Mutating an antibody Fv against a DUF6894 family protein

The surface this antibody covers is made of two strands joined by a glycine-rich turn, one face of a helix, and the loops beside them. It belongs to a DUF6894 family protein from Methylobacterium planeticum. All structures and outcomes here come from computation, not measurement.

Target sequence: MPRYYFDLYAGGRTIRDDCGTELPDLKQAGERAIGALADHAQASSPNAPFAGSVTVRDADGGKLMTADMLLRSERRQA

Starting design: VH: QVQLVQSGSELKKPGASVKVSCKASEYTFTDFFINWVKQAPGQGFEWMGWIDIKTGISTYAQGFTGRFVFSLDTSVSTAYLQISSLKAEDTATYYCANFDYTRGDYWGQGTTVTVSS VL: DVVMTQTPPSLPVNPGEPASISCRSSQSLREILGGIFLHWYLQKPGQSPQLLIYKVSKRASGVPDRFSGSGSGTDFTLKISWVEAEDVGVYFCSQDQYFPQTFGGGTKLEIK

The predicted pose of the binder on its target:
């Protein structure tokens, strides 16, 4: 199986993936990238905005895709 | 390997402005954030926020949403912190930083801004 | 905001003796992708901070193995198995898991 590397850019920091993960294809790598963004967005304080991206790389360092997420929430008062 | 080099320390009067520079010495200015951190004399650190190098969009901590502006000049790989209407409580050492834990954090050497009448 | 409380604020130690610094977060730092984002810094006199330990227990490049970190939930510890003269400075924990990033108040390590 191909090995994919996931670099996260969110919350004022960069988390580079030195290990990688073997996955069957890029579709599953993309799903994992979206999951990573969701995990980091959930760690944010309630009502804080979230903006982040994950770059998926192959074993040669080639960039295969970027997943971006922008999340806003607003509590409405009765 | 990124090195962050900041501009020299400044002595200012209340009401003036200051612009601190933070130059990245080894990279095209892409793929990371520049954070700004305040350390008042004899005090701990206050995180001020970051600017996203890729988009140019700034995010500020709540206490820094007014007189503080982050900006970029990507042609010279430099980030800036501008503080307007300086007050005595702005006296501090200001650091720029890139938080990339796997490759090590990169902190500038700090720029001390002293505000006195 | 997540408040990071460090103890002790001052830590005098004889050379060669162990040291332990505690950091408590006001909210549990649960594991997310990439780990738990709790870090330790040393600011030596007159210097900018340098990263010692990232993500609870990982030593930054060039940091001696006499430095170790541990913890989970709200309680985290930095240990120095034996203190040397060059360890003098102020130690800070930080978290950047929850917005905004926050730092502990610091622990000043001094040689007795």
């Amino acid at each position: 199986m191909p090995r994919y590397y996931f670099d996260l850019y969110a919350g004022g920091r960069t988390i580079r993936d030195d290990c990688g993960t073997e996955l069957p294809d890029l579709k599953q790598a993309g799903e994992r990238a979206i999951g990573a963004l969701a995990d980091h967005a959930q760690a944010s304080s309630p009502n804080a905005p979230f903006a982040g991206s994950v770059t998926v790389r192959d074993a040669d360092g080639g960039k295969l895709m970027t997943a971006d997420m922008l999340l806003r929430s607003e509590r409405r008062q009765a | 390997q990124v090195q962050l080099v900041q501009s020299g320390s400044e002595l200012k009067k209340p009401g003036a402005s200051v612009k601190v520079s933070c130059k990245a010495s080894e990279y095209t200015f892409t793929d990371f954030f520049i954070n700004w951190v305040k350390q008042a004399p004899g005090q701990g650190f206050e995180w001020m926020g970051w600017i996203d190098i890729k988009t140019g969009i700034s995010t500020y901590a709540q206490g820094f949403t007014g007189r503080f502006v982050f900006s970029l000049d990507t042609s010279v790989s430099t980030a800036y912190l501008q503080i307007s209407s300086l007050k005595a409580e702005d006296t501090a050492t200001y650091y720029c930083a890139n938080f990339d834990y796997t490759r090590g954090d990169y902190w500038g050497q700090g720029t001390t801004v002293t505000v006195s009448s | 905001d997540v408040v990071m409380t460090q103890t002790p604020p001052s830590l005098p130690v004889n050379p060669g003796e162990p040291a332990s610094i505690s950091c408590r977060s006001s909210q549990s730092l649960r594991e997310i992708l990439g780990g738990i984002f709790l870090h330790w810094y040393l600011q030596k006199p007159g210097q900018s901070p340098q990263l010692l330990i990232y993500k609870v227990s990982k030593r930054a490049s060039g940091v001696p193995d006499r430095f170790s970190g541990s913890g989970s939930g709200t309680d985290f510890t930095l240990k120095i198995s034996w203190v040397e003269a060059e360890d003098v400075g102020v130690y800070f924990c930080s978290q950047d898991q929850y917005f905004p990033q926050t730092f502990g108040g610091g622990t000043k390590l001094e040689i007795k």

Numbering runs sequentially along each chain and follows no antibody convention. At the start, the heavy-chain loops cover the strands and turn, from target Tyr9 to Arg16, while the light-chain loops lie mainly along the helix, around target Ala36, His40 and Ala43. Each mutant is made from the best design so far and compared with it.

1. When asparagine is introduced in place of light-chain Gln97, in CDR-L3, predicted binding holds steady. Both amides only graze target Ala43, so shortening the side chain probably gives up little. The starting design is kept.

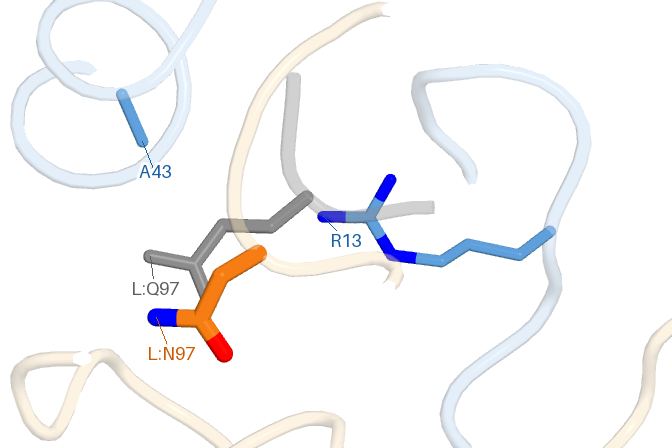
Asparagine in place of light-chain Gln97, near target Arg13 and Ala43, with the old side chain gray, the new one orange and the target's residues blue. The close-ups each come from a single predicted structure, whose polar contacts are dashed; the text counts only contacts that most of the models share.

2. The binder bearing serine in place of heavy-chain Asp100 and aspartate in place of Thr102, both in CDR-H3, is predicted to bind worse. Asp100 lies against target Thr14 and forms a salt bridge with Arg16, while Thr102 skims target Arg16 and Asp18. The mutant cannot be placed reliably on the target. Removing a paired charge or adding an acid near Asp18 could be responsible, and neither mutation is kept.

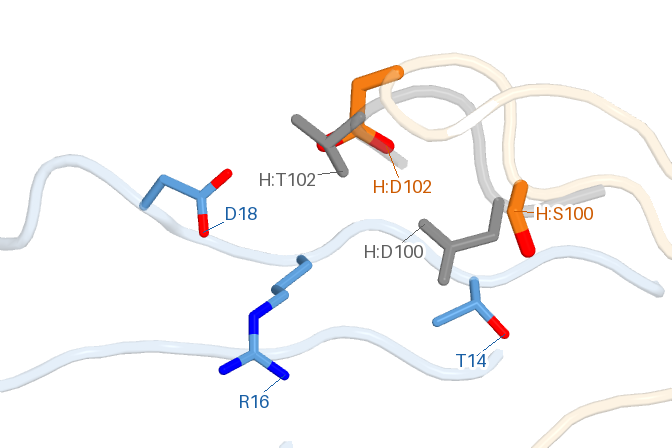
Serine in place of heavy-chain Asp100 and aspartate in place of Thr102, with target Thr14, Arg16 and Asp18.

3. With histidine in place of heavy-chain Phe99 and serine in place of Thr102, both in CDR-H3, predicted binding is enhanced. Histidine, like phenylalanine, rests against target Arg13 and makes a backbone-to-backbone hydrogen bond with Thr14. Serine, like threonine, only brushes target Arg16 and Asp18. These unchanged contacts do not explain the gain. Both mutations are carried forward.

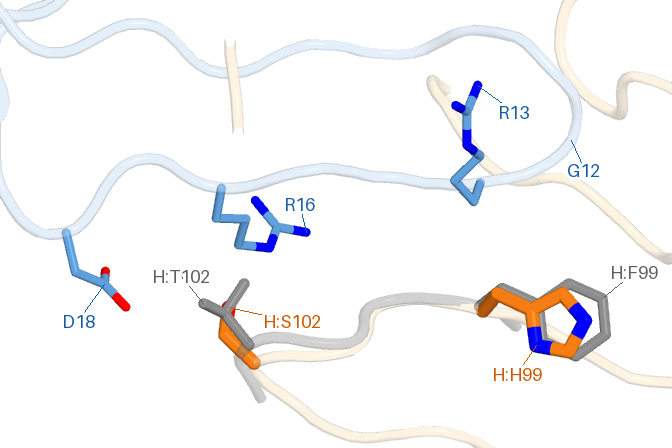
Histidine in place of heavy-chain Phe99 and serine in place of Thr102, with target Gly12, Arg13, Arg16 and Asp18.

4. In silico, tryptophan in place of light-chain Phe37, in CDR-L1, should lower affinity. The larger ring keeps phenylalanine's contacts with target Ile15 and His40 and also reaches Arg13, but the salt bridge between that arginine and light-chain Asp96 disappears. The extra bulk may disturb the charge pair. Phe37 stays.

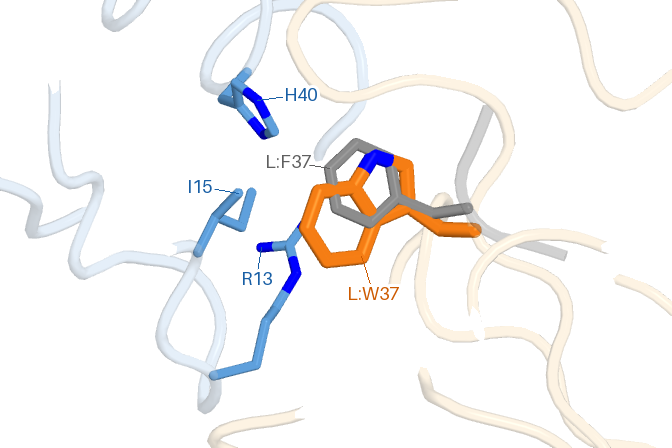
Tryptophan in place of light-chain Phe37, with target Arg13, Ile15 and His40.

5. The mutant with isoleucine in place of heavy-chain Phe33 (CDR-H1) and glutamate in place of Asp100 (CDR-H3) looks like a step backward in the prediction. Phenylalanine spans target Tyr9, Ala10, Gly12 and Arg13, whereas isoleucine reaches only Tyr9 and Gly12. Glutamate preserves the salt bridge with target Arg16, but the binder shifts, and light-chain Asp96 loses its bridge to target Arg13. Either the missing ring or the longer acid could cause this, and both are discarded.

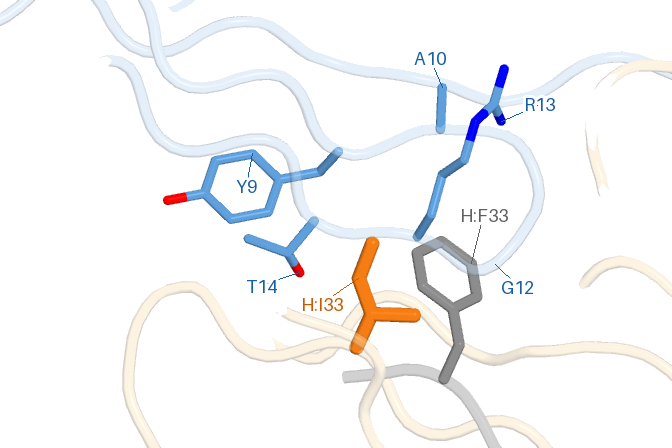
Isoleucine in place of heavy-chain Phe33, with target Tyr9, Ala10, Gly12, Arg13 and Thr14.

6. Relative to the best design so far, valine in place of heavy-chain Asp100 (CDR-H3) and tyrosine in place of light-chain Arg30 (CDR-L1) make a poorer predicted binder. Valine still touches target Thr14 but has no charge to offer Arg16. Tyrosine loses the arginine's marginal contact with target Asp39 and Gln42. Light-chain Asp96 again parts from target Arg13, so lost charge pairing is a plausible cause. Neither mutation is kept.

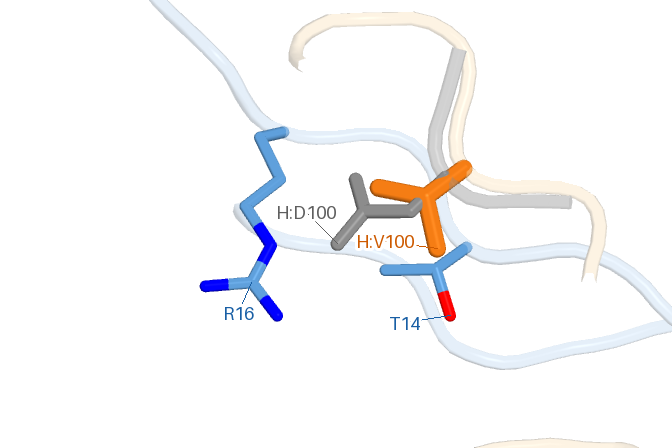
Valine in place of heavy-chain Asp100, with target Thr14 and Arg16.

7. When serine is introduced in place of heavy-chain Asp52 (CDR-H2) and phenylalanine in place of His99 (CDR-H3), computed binding stays about level. Neither residue at position 52 contacts the target consistently, and phenylalanine repeats histidine's contacts with target Arg13 and Thr14. Either ring seems acceptable, although new contacts, including a salt bridge from heavy-chain Lys54 to target Asp68, could mask a loss. The design from mutant 3 stands.

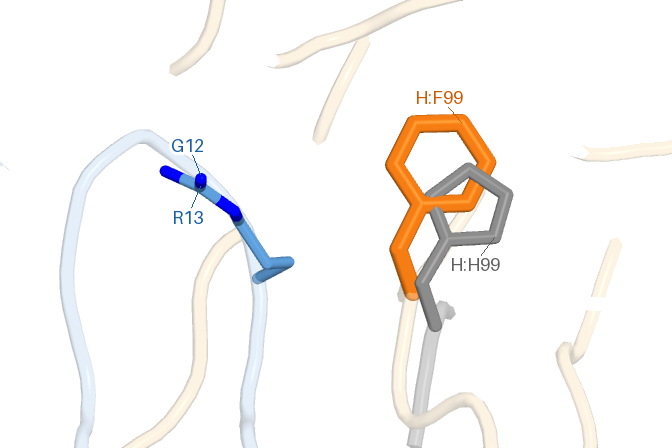
Phenylalanine in place of heavy-chain His99, with target Gly12 and Arg13.

8. The binder bearing proline in place of heavy-chain Asn35 (CDR-H1) and aspartate in place of Arg103 (CDR-H3) is predicted to bind far worse. Asn35 hydrogen-bonds to the backbone of target Gly12, and Arg103 lies against target Arg16 despite their like charges. No dependable binding arrangement emerges for the mutant. Aspartate might be expected to suit Arg16, but proline cannot supply the hydrogen bond and may distort its own strand. Both are discarded.

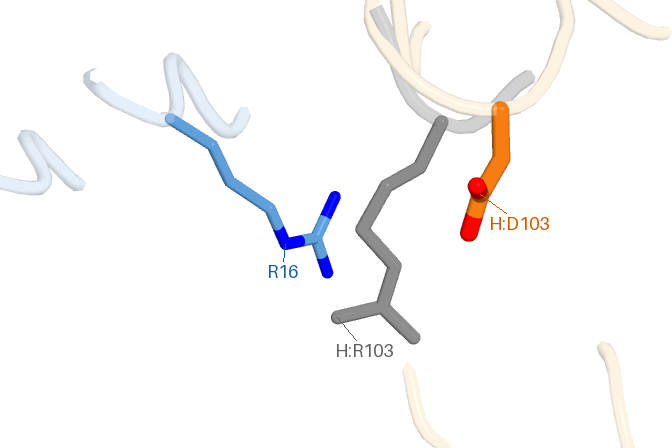
Aspartate in place of heavy-chain Arg103, with target Arg16.

9. With arginine in place of light-chain Gln97, in CDR-L3, binding is predicted to strengthen. Glutamine only grazes target Arg13 and Ala43, whereas arginine forms a salt bridge with Asp39 on the helix. Light-chain Glu31 also gains a hydrogen bond to target His40, though it now sits near the like-charged Asp39, and some packing is lost elsewhere. Since asparagine made no difference here, length and positive charge probably account for the gain. Arg97 is carried forward.

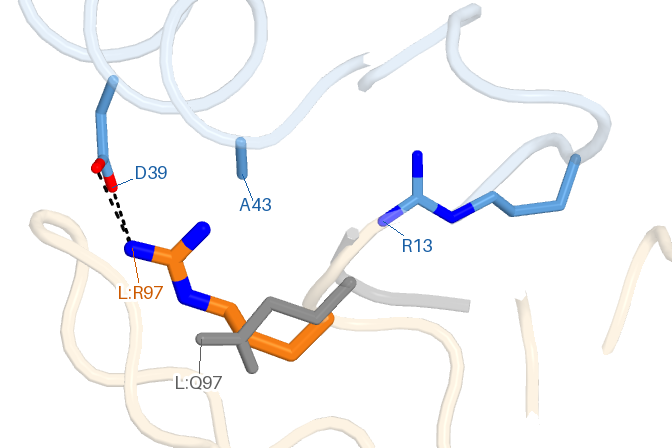
Arginine in place of light-chain Gln97, with target Arg13, Asp39 and Ala43.

10. In silico, threonine in place of heavy-chain Arg103, in CDR-H3, should leave affinity about the same. It removes a positive charge from beside target Arg16 but also gives up most of the packing there, and the two effects may cancel. Arg103 thus seems dispensable, although the mutation is not adopted.

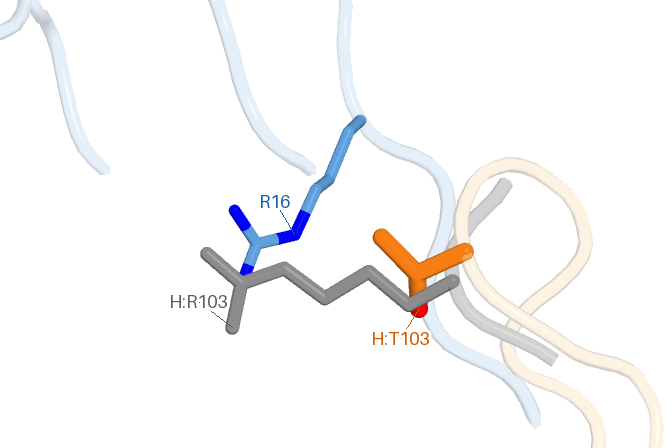
Threonine in place of heavy-chain Arg103, with target Arg16.

11. The mutant with arginine in place of light-chain Lys58, in CDR-L2, looks neutral in the prediction. Both side chains are positive, and both make only glancing contact with target Asp18 and Cys19. Lys58 stays.

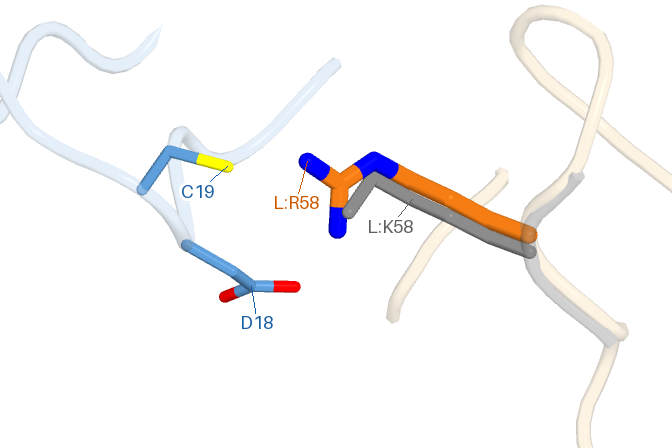
Arginine in place of light-chain Lys58, with target Asp18 and Cys19.

12. Relative to the best design so far, valine in place of heavy-chain Ser102 (CDR-H3) and aspartate in place of light-chain Leu33 (CDR-L1) give a weaker predicted binder. Valine presses more closely on target Arg16 than serine does. Leucine nestles against target Phe6, Arg32 and Ala36; aspartate gains a salt bridge with Arg32 and a backbone hydrogen bond to His40 but loses Phe6. Light-chain Glu31 also loses its hydrogen bond to target His40. A charge may be poor compensation on this partly nonpolar patch, though valine could share the blame. Neither is kept.

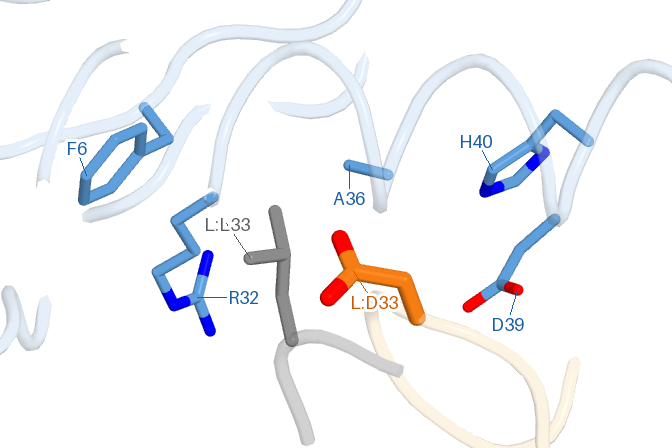
Aspartate in place of light-chain Leu33, with target Phe6, Arg32, Ala36, Asp39 and His40.

13. When phenylalanine is introduced in place of light-chain Leu33 (CDR-L1) and alanine in place of Tyr98 (CDR-L3), predicted binding declines. The ring lies along target Arg32, Gly35 and Ala36 but misses Phe6, while alanine, like tyrosine, touches target Ala43. Light-chain Glu31 again lets go of target His40. Both replacements for Leu33 lose the same Phe6 contact, suggesting that shape matters as well as nonpolar character, but neither is tested alone. These mutations are discarded.

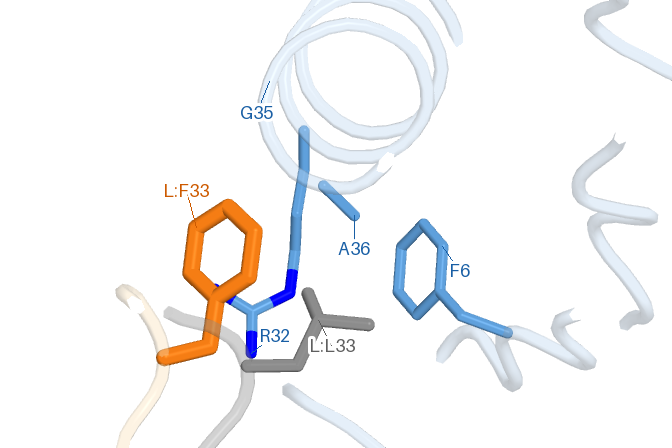
Phenylalanine in place of light-chain Leu33, with target Phe6, Arg32, Gly35 and Ala36.

14. The binder bearing leucine in place of heavy-chain Asp100 and glycine in place of Tyr101, both in CDR-H3, is expected to bind less well. Leucine forfeits the salt bridge with target Arg16 and scarcely reaches Thr14. Glycine gains a backbone hydrogen bond with target Thr14 but lacks the ring that covers Arg13 and Ile15. The new bond apparently cannot offset these losses, and neither mutation is kept.

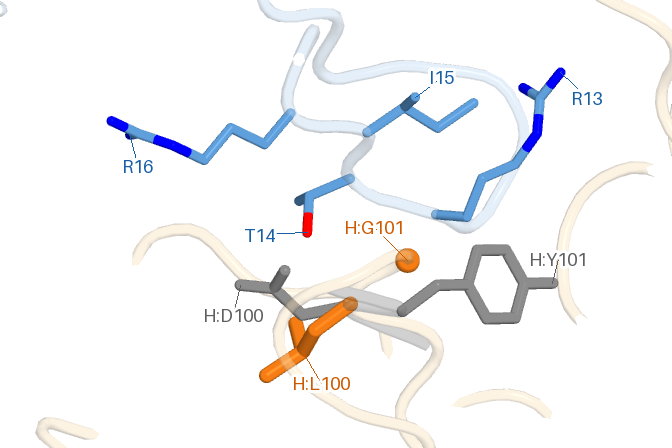
Leucine in place of heavy-chain Asp100 and glycine in place of Tyr101, with target Arg13, Thr14, Ile15 and Arg16.

15. With arginine in place of heavy-chain Trp50 (CDR-H2) and asparagine in place of light-chain Asp96 (CDR-L3), predicted binding is greatly reduced. Trp50 lies over target Gly11 and Gly12, whose exposed backbone suits a flat ring. Asp96 holds target Arg13 through a salt bridge, packing and a backbone hydrogen bond. The mutant's position on the target is uncertain, and losing either the ring or the charge could explain the drop. Both mutations are discarded.

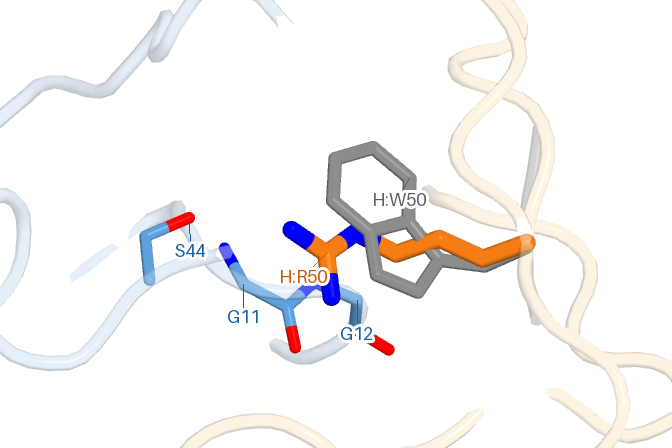
Arginine in place of heavy-chain Trp50, laid onto the earlier design's pose, with target Gly11, Gly12 and Ser44.

16. In silico, valine in place of heavy-chain Phe33 (CDR-H1) and asparagine in place of light-chain Tyr98 (CDR-L3) should lower affinity sharply. Valine retains target Gly12 but loses Tyr9, Ala10 and Arg13, and asparagine hardly meets target Ala43, on which tyrosine rests. As with isoleucine, a branched side chain seems too small to span the turn, although the lost tyrosine may contribute. Neither is kept.

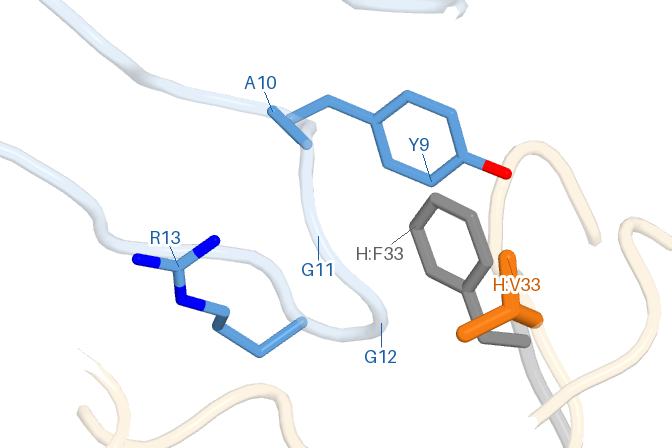
Valine in place of heavy-chain Phe33, with target Tyr9, Ala10, Gly11, Gly12 and Arg13.

17. The mutant with aspartate in place of light-chain Glu31 (CDR-L1) and serine in place of light-chain Phe99 (CDR-L3) looks like an improvement in the prediction. Aspartate keeps the hydrogen bond to target His40 and remains near Asp39. Serine keeps the backbone hydrogen bond with target Ala43 and the contact with Ser44, giving up Ser45. Elsewhere, heavy-chain Asp52 now meets target Tyr9, and heavy-chain Thr59 hydrogen-bonds to the backbone of target Pro49. Smaller side chains may let CDR-H2 settle closer, but neither mutation can be credited alone. Both are carried forward.

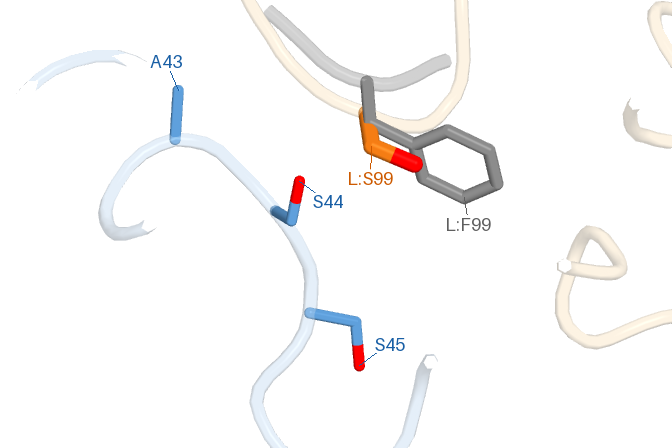
Serine in place of light-chain Phe99, with target Ala43, Ser44 and Ser45.

Mutant 17 is the best design overall, with a confidently modelled interface and far better predicted binding than the start. It carries heavy-chain His99 and Ser102 and light-chain Asp31, Arg97 and Ser99.

Final design: VH: QVQLVQSGSELKKPGASVKVSCKASEYTFTDFFINWVKQAPGQGFEWMGWIDIKTGISTYAQGFTGRFVFSLDTSVSTAYLQISSLKAEDTATYYCANHDYSRGDYWGQGTTVTVSS VL: DVVMTQTPPSLPVNPGEPASISCRSSQSLRDILGGIFLHWYLQKPGQSPQLLIYKVSKRASGVPDRFSGSGSGTDFTLKISWVEAEDVGVYFCSQDRYSPQTFGGGTKLEIK

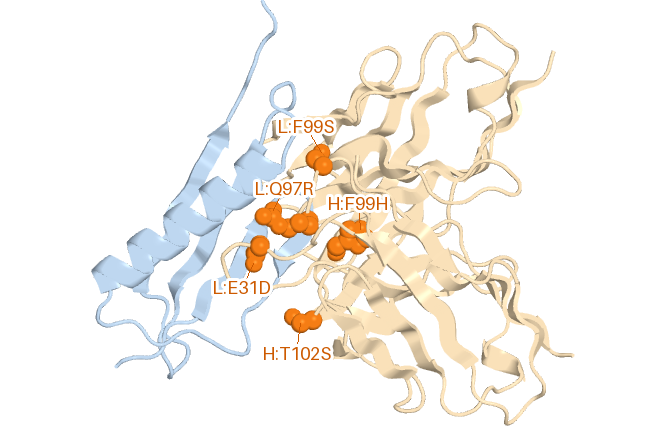
The whole final complex, with the target pale blue, the binder pale orange and the side chains that differ from the start as orange spheres.

Across the target's strands and turn, the predictions favor flat rings and paired charges. Heavy-chain Phe33 and Trp50 cover the turn, Asn35 bonds to its backbone, and rings at heavy-chain 99 and 101 lie against target Arg13. Aspartates at light-chain 96 and heavy-chain 100 pair with target Arg13 and Arg16, respectively. Much of this is inferred from double mutants, so individual contributions remain uncertain.

Along the helix, the clearest predicted preference is for arginine at light-chain 97, reaching target Asp39. The favored design also has a small acid at light-chain 31 for target His40, leucine at 33 for target Phe6, and tyrosine at 98 against target Ala43, while a small residue suffices at light-chain 99. Heavy-chain 103 and light-chain 58 tolerate some change. The predictions argue against shrinking the rings over the turn, putting proline at heavy-chain 35, removing the acids that face the target's arginines, or enlarging light-chain Phe37 to tryptophan.